# Substitutions in a minibinder against a Burkholderiales cyclic nucleotide-binding domain-containing protein

The target was a cyclic nucleotide-binding domain-containing protein from Burkholderiales.

Target sequence: MTTSTSGQNARDVSGLVAAIARNTEDGGLGKFLESFRWSVLDHYVKPLEMQRGHLLIAQGEHNRTLYFLESGDLKVDVKTPAGLVHLAILGPGTVVGEGSFFSNLPRNASVAVYSDCKVWEMSMPQFAALSREHPGVALALTQSLGAVLASRMLDVSKRLVVT

Starting binder sequence: SEEEEEEEEEELFEEVKQFGISRETFEKILKKLKKLVEEGDVEGIKEFLLEHNDIGKPMALPIILVYLMKQLRREEEEEEQ

Predicted complex (target, then binder):
């Protein structure tokens, strides 16, 4: 009988870690990932698989959730009185939701699934638990998120990508 | 206005002090990050975040950075008018 152990694959973050490692340029999380144990995150995130066209983040929404992109692509759009403005396409190894996660203000843009994707969700309660139980990892993660903010913020004079 | 900015900075301090940051430390962080943001010094910001793990909790520095981003956007909008 092959009642294989099932149901535990949902928290295997190795695919996410690989995607982040491959994305090593200005907004990548890879430099900080090499300095700590990413397996710790598997208990503080939930996987989501979403099809093209679905909204991951809705402009104006009030929540403090981070999403880490393992595979597929996301697009960032903002609704204006003049119509929809397309801001960016984001590929694997990146994060969205970082703006409202830290500011506790409404989402300033929408994030939709551009091609079928897998993301990992971290809510504020999950981050709080990580910070309490593994403060060194939480610090390294927020330093990485700060670096992403810095890279995106300075592109903001031309393109508004921080969500 | 100066009064609005002072009120916003006081609200920001009230938010981040819960993470164990003194007013003196907050003012030093704000001054340094504001200069780096105004200069567009992305690498300097990244270095500052890595060097200052002993002056704030994980949330405080990114919260201050987001505030500065919003301030920069407001200044750009005023210049475009």
């Amino acid at each position: 009988m092959t009642t294989s152990t099932s149901g535990q694959n949902a928290r295997d973050v190795s695919g996410l870690v690989a995607a982040i490692a491959r994305n090593t340029e200005d907004g990548g999380l890879g430099k900080f990932l090499e300095s700590f144990r990413w397996s710790v995150l598997d208990h503080y995130v939930k996987p989501l698989e979403m099809q093209r066209g679905h909204l991951l983040i809705a402009q104006g929404e009030h929540n403090r959730t981070l999403y880490f992109l393992e595979s597929g692509d996301l697009k960032v759009d903002v609704k204006t009185p003049a119509g929809l403005v397309h801001l960016a396409i984001l590929g694997p190894g990146t994060v969205v939701g970082e703006g409202s996660f830290f500011s506790n203000l409404p989402r300033n843009a929408s994030v939709a699934v551009y091609s079928d994707c897998k993301v990992w969700e971290m809510s504020m309660p999950q981050f709080a638990a990580l910070s309490r139980e593994h403060p060194g990892v939480a610090l390294a993660l927020t330093q990485s998120l700060g670096a992403v903010l810095a890279s995106r913020m300075l592109d903001v004079s031309k393109r508004l990508v921080v969500t | 206005s100066e009064e609005e900015e002072e009120e916003e900075e006081e609200e920001l301090f009230e938010e981040v002090k819960q993470f164990g940051i003194s007013r003196e430390t907050f003012e030093k962080i704000l001054k340094k990050l504001k200069k780096l943001v105004e200069e567009g010094d992305v690498e300097g910001i990244k270095e500052f975040l890595l060097e200052h793990n002993d002056i704030g909790k994980p949330m405080a520095l990114p919260i201050i950075l987001v505030y500065l981003m919003k301030q920069l956007r407001r200044e750009e909008e005023e210049e475009e008018q």

All structures, and all gains, losses and neutral effects on binding, were computed rather than measured.

## 1. Val42→Asp

Under Val42→Asp, predicted affinity moved sharply downward. In the binder's third helix, Val42 had rested against target Ala150 and Leu154; with aspartate, no reliable complex was obtained. Burying a carboxylate against these nonpolar side chains was probably costly. The starting design remained the reference, the best design so far.

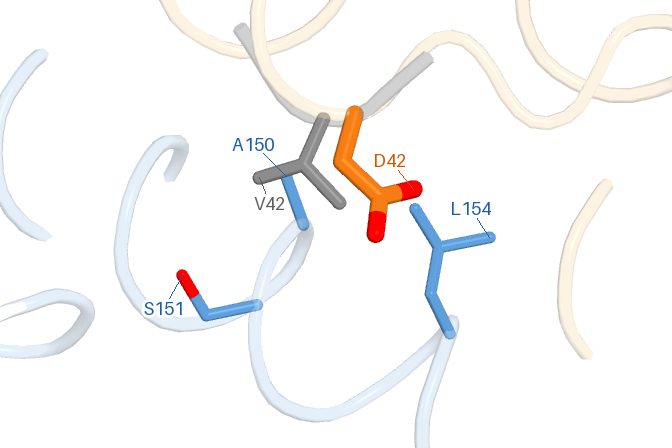
Val42→Asp overlaid on the earlier pose, with the old side chain gray, the new one orange, and target Ala150, Ser151 and Leu154 blue. Throughout, dashed lines are the polar contacts of just the one model drawn; the description keeps to bonds found in a majority of the models.

## 2. Met69→Ile

Met69→Ile was a predicted gain for binding. In the binder's fourth helix, methionine had contacted target Met153 and Val162, whereas isoleucine contacted Met153 and Leu154. The shorter, branched side chain may have fitted this hydrophobic patch while giving up less flexibility. This design became the reference.

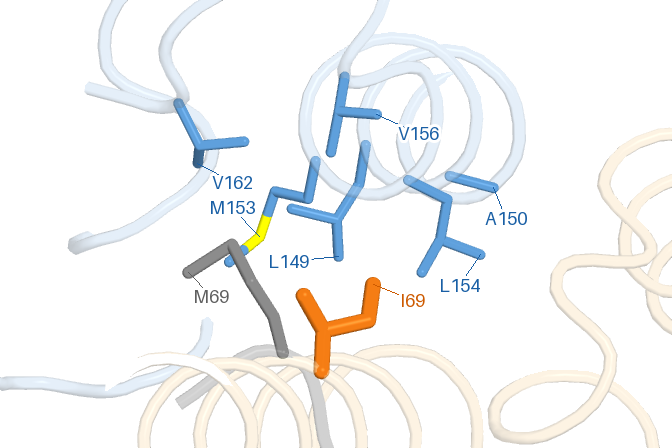
Met69→Ile near target Met153, Leu154 and Val162.

## 3. Leu65→Tyr

Introducing Leu65→Tyr gave a large decline in predicted binding. Leu65, in the binder's fourth helix, had lain over target Gly146, and the variant could not be placed reliably. Glycine lets a neighboring helix approach closely, which probably left no room for a phenol ring. The reference was retained.

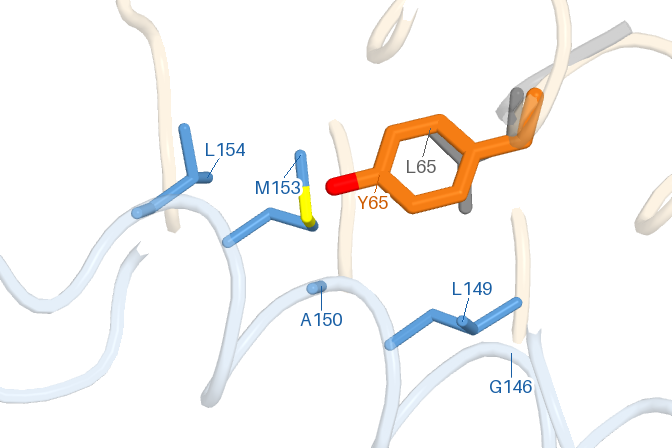
Leu65→Tyr beside target Gly146, Leu149 and Ala150.

## 4. Met59→Tyr/Arg73→Tyr

Applied to the reference, Met59→Tyr/Arg73→Tyr strongly disfavored modelled binding. Along the binder's fourth helix, Met59 had contacted target Phe102, Met124 and Phe127, while Arg73 had lain against target Met153 and hydrogen-bonded to its backbone. The variant had no dependable bound arrangement. Either rigid ring might have fitted poorly in place of a flexible chain, and neither was kept.

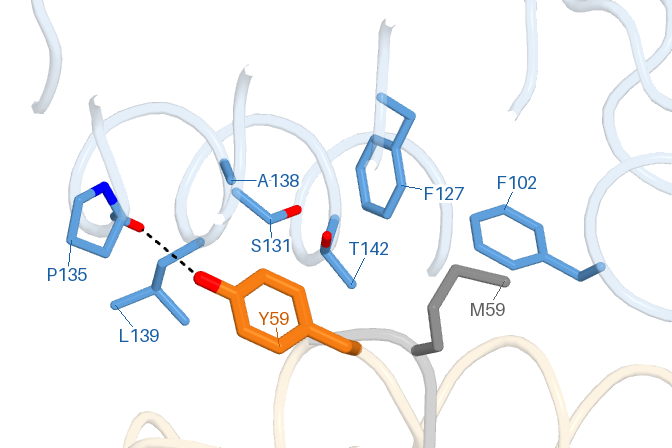
Met59→Tyr among target Phe102, Phe127, Ala138 and Thr142.

## 5. Ile45→Lys

Under Ile45→Lys, computed affinity fell steeply. Ile45, in the binder's third helix, had covered target Ala150, and lysine left the binder's placement uncertain. Together with design 1, this suggested that the surface around Ala150 tolerated neither sign of charge. Isoleucine was retained.

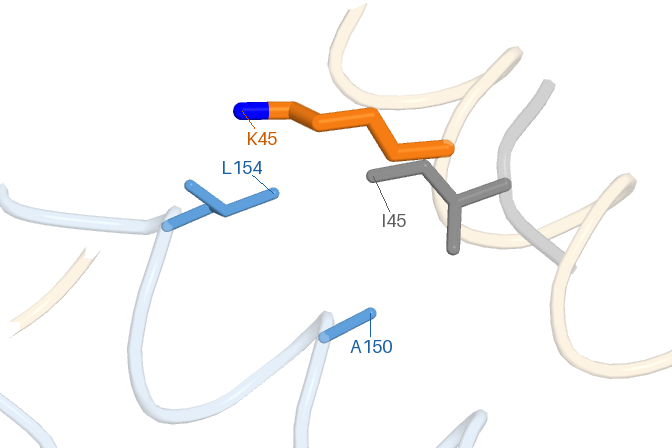
Ile45→Lys overlaid on the earlier pose, with target Ala150 and Leu154.

## 6. Lys46→Tyr/Arg73→Met

Lys46→Tyr/Arg73→Met was a large predicted loss for binding. Lys46, in the binder's third helix, had contacted target Ala147 and hydrogen-bonded to target Ser151, while binder Arg73 had engaged target Met153. No convincing complex emerged, so the contacts could not show which substitution was responsible. The reference stood.

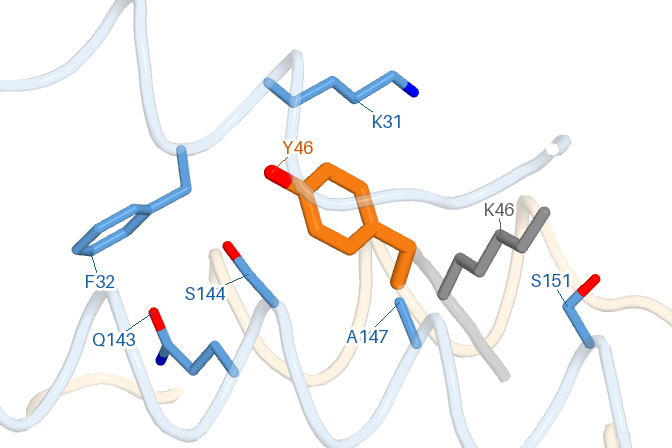
Lys46→Tyr near target Phe32, Ala147 and Ser151.

## 7. Pro58→Ala

Introducing Pro58→Ala gave no appreciable shift in predicted binding. Early in the binder's fourth helix, proline had touched target Phe127, Ala138, Leu139 and Thr142, with a backbone hydrogen bond to Thr142. Alanine kept only the packing against Thr142. Meanwhile, binder His52 gained a backbone hydrogen bond to target Gln143, and binder Leu65 shifted from target Gly146 to Ala150, perhaps compensating. The substitution was not carried forward.

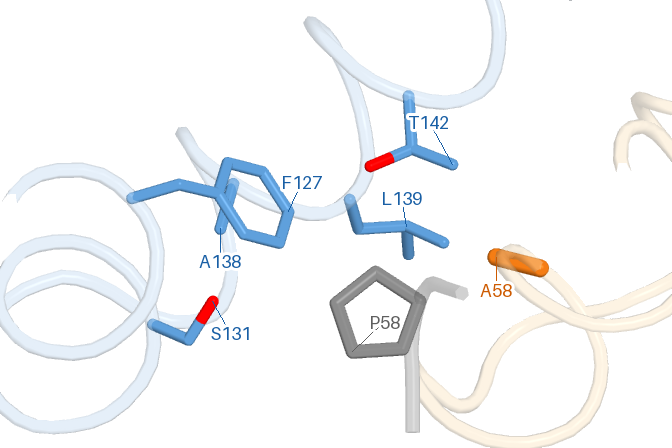
Pro58→Ala with target Phe127, Ala138, Leu139 and Thr142.

## 8. Arg73→Ala

Applied to the reference, Arg73→Ala disfavored predicted binding. Arginine's packing and hydrogen bond with target Met153 disappeared, and alanine, probably too short to reach, made no persistent contact. Binder Lys70 also lost target Leu105. New contacts, including those of binder Val37 and Ile45 with target Met153, apparently did not make up the difference, and the reference was unchanged.

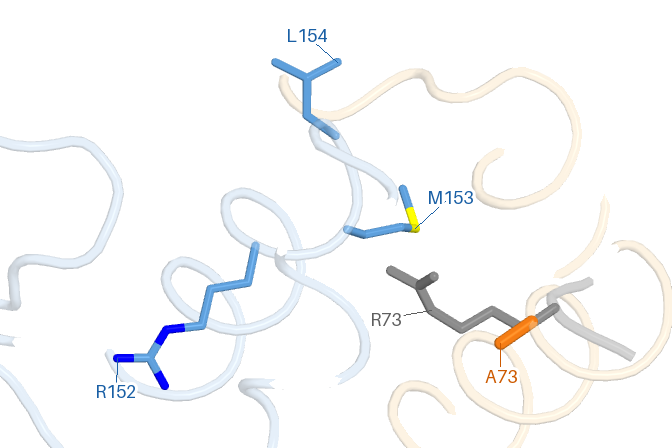
Arg73→Ala beside target Arg152, Met153 and Leu154.

## 9. Leu49→Pro

Under Leu49→Pro, modelled affinity dropped markedly. Leu49, in the binder's third helix, had covered target Gly146 and made a backbone hydrogen bond to target Gln143. Proline did neither, and other interactions lapsed, including that of binder Lys46 with target Ser151. Lacking an amide hydrogen, proline may have distorted the helix as well as removing leucine's packing. It was not kept.

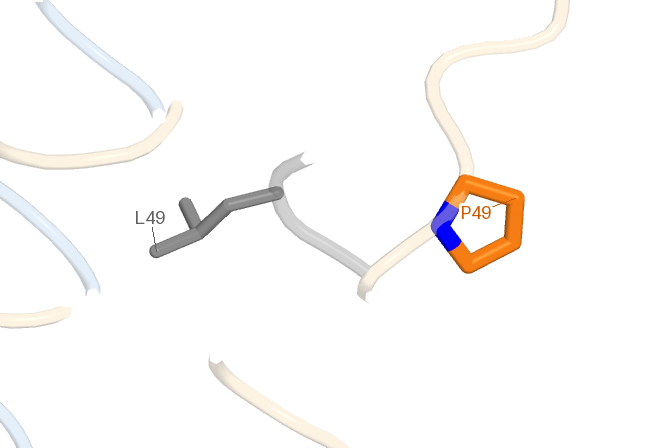
Leu49→Pro, with the earlier binder overlaid on the new pose and no target residue close enough to draw.

## 10. Arg73→Met

Arg73→Met alone was a computed gain for binding. Methionine gave up arginine's interactions with target Met153 and only grazed target Arg159 and Leu160. The hydrogen bonds from binder Lys46 and Leu49 to the target were also lost, so the contacts did not explain the gain. The result did implicate Lys46→Tyr in design 6, possibly through crowding near target Ala147. This design became the reference.

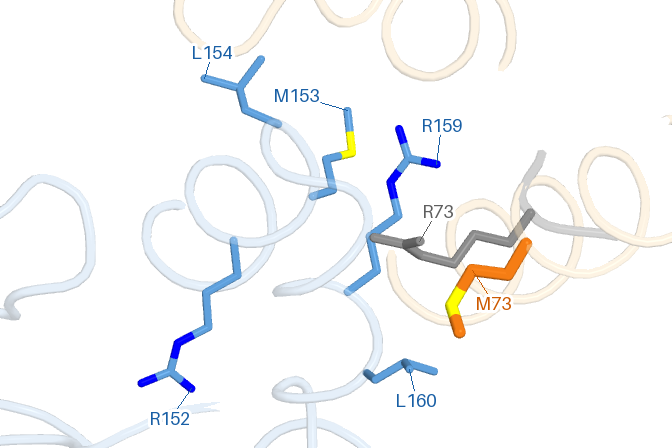
Arg73→Met with target Met153, Arg159 and Leu160.

## 11. Ile45→Glu/Pro62→Ala

Introducing Ile45→Glu/Pro62→Ala gave a steep decline in expected binding. Binder Ile45 had contacted target Ala150, and Pro62, in the binder's fourth helix, had contacted target Phe102. The variant found no reliable position. Charge at position 45 was a plausible cause, as in design 5, although the alanine's effect was not isolated. Both substitutions were dropped.

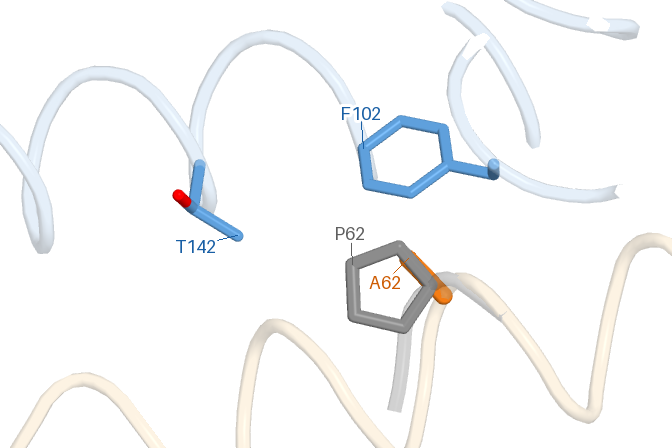
Pro62→Ala near target Phe102 and Thr142.

## 12. Leu50→Tyr/Met73→Gln

Applied to the reference, Leu50→Tyr/Met73→Gln favored predicted binding. In the binder's third helix, Tyr50 settled against target Gln143, which leucine had only brushed, and binder Gln73 made firmer contact with target Arg159 than methionine had. Binder Lys46 gained a salt bridge to target Asp26 and regained its hydrogen bond to Ser151, while binder Pro58 lost target Ala138. Both new side chains carried polar groups that may have suited their polar neighbors, but their contributions were not separated. The pair entered the reference.

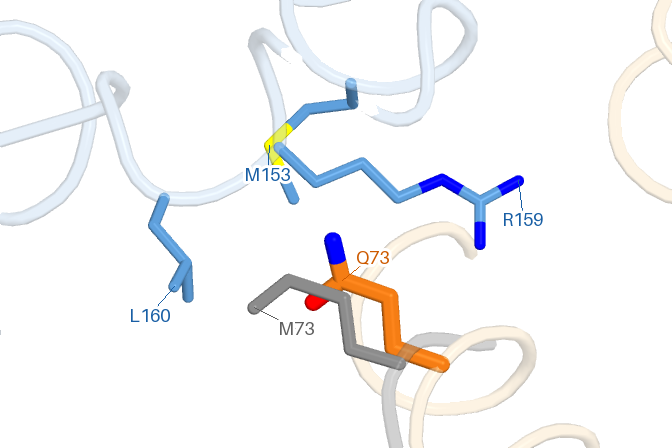
Met73→Gln beside target Met153, Arg159 and Leu160.

## 13. Asn53→Glu/Glu77→Leu

Under Asn53→Glu/Glu77→Leu, predicted affinity moved far downward. Asn53, in a binder loop, had lightly touched target Leu139 and Gln143; glutamate lay against Leu139, possibly at the cost of placing charge on a hydrophobic surface. Position 77, in the binder's fourth helix, made no lasting contact in either form. Binder Pro58 and Met59 lost target Phe127 and Phe101, respectively. The cause was not isolated, and the reference stood.

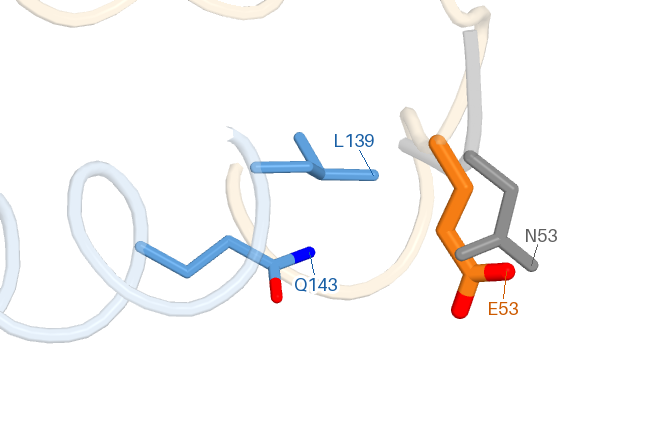
Asn53→Glu with target Leu139 and Gln143.

## 14. Gly40→Leu/Met59→Phe

Gly40→Leu/Met59→Phe was a large loss for modelled binding. Leu40, in a binder loop, reached target Met153, where glycine had made no steady contact. Binder Phe59 kept target Phe127 but exchanged Phe101, Phe102 and Met124 for Ser131, Ala138 and Thr142. The ring may have fitted methionine's pocket poorly, consistent with design 4, or the loop may have needed glycine's flexibility. Neither substitution was kept.

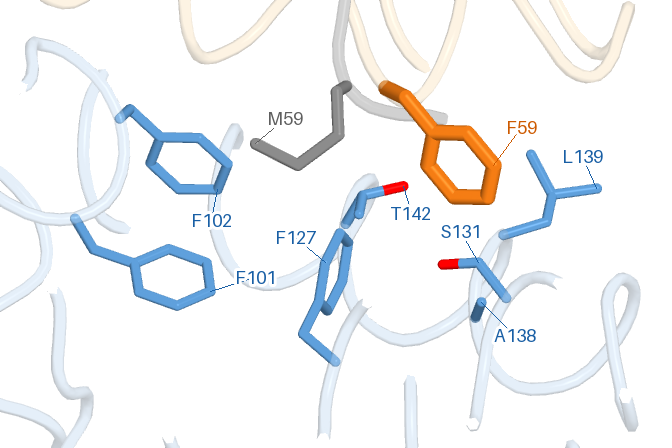
Met59→Phe among target Phe101, Phe102, Phe127 and Thr142.

## 15. Pro62→Asn/Lys70→Met/Glu77→Leu

Introducing Pro62→Asn/Lys70→Met/Glu77→Leu, all in the binder's fourth helix, improved predicted binding. Proline had contacted target Phe102 and Thr142; asparagine kept Phe102, added Leu149 and hydrogen-bonded to the Thr142 backbone. Binder position 70 moved from target Leu105 to Ser103, and position 77 still lacked a steady contact. Binder Val37 and Ile45 gained target Met153, while binder Ile55 replaced Pro58 against target Phe127.

The new hydrogen bond or a more regular helix may have helped, but no single substitution could be credited. The presence of Glu77→Leu here made Asn53→Glu the likelier liability in design 13. All three substitutions were carried forward.

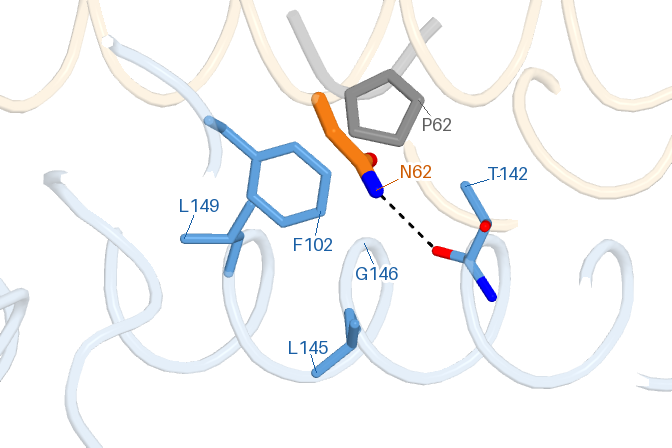
Pro62→Asn near target Phe102, Thr142 and Leu149.

## Final design and interface preferences

Design 15 was the best overall, with predicted binding far better than at the start. It carried Leu50→Tyr/Pro62→Asn/Met69→Ile/Lys70→Met/Arg73→Gln/Glu77→Leu.

Final binder sequence: SEEEEEEEEEELFEEVKQFGISRETFEKILKKLKKLVEEGDVEGIKEFLYEHNDIGKPMALNIILVYLIMQLQREELEEEQ

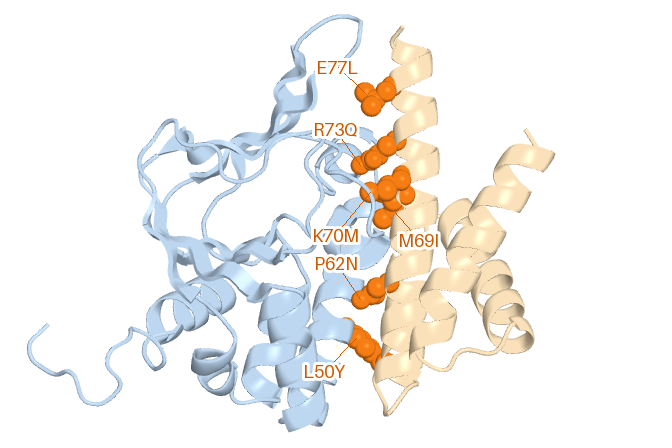
The final complex, with the target pale blue, the binder pale orange and side chains differing from the start as orange spheres.

The predictions favored an aliphatic core on the binder's third and fourth helices. Binder Val42, Ile45, Leu49, Leu65 and Ile69 covered the target's helical face from Gly146 to Leu154, while binder Ile55, Met59, Ile63 and Val66 covered the patch around target Phe102 and Phe127. Binder position 58 tolerated alanine.

Polar groups appeared suitable where they had partners. Binder Asn62 bonded to the backbone of target Thr142, and binder Tyr50 lay against target Phe32 and Gln143. Position 73 did best with a long, uncharged side chain, its glutamine finally hydrogen-bonding to target Asn108 and the Arg159 backbone. Binder Glu15 and Glu76 formed salt bridges with target Arg64 and Arg159, respectively, though neither was varied.

The predictions disfavored charge at binder positions 42 and 45, proline at 49, tyrosine at 65 and alanine at 73. On the less direct evidence of combined substitutions, they also argued against aromatic rings at 46 and 59 and glutamate at 53.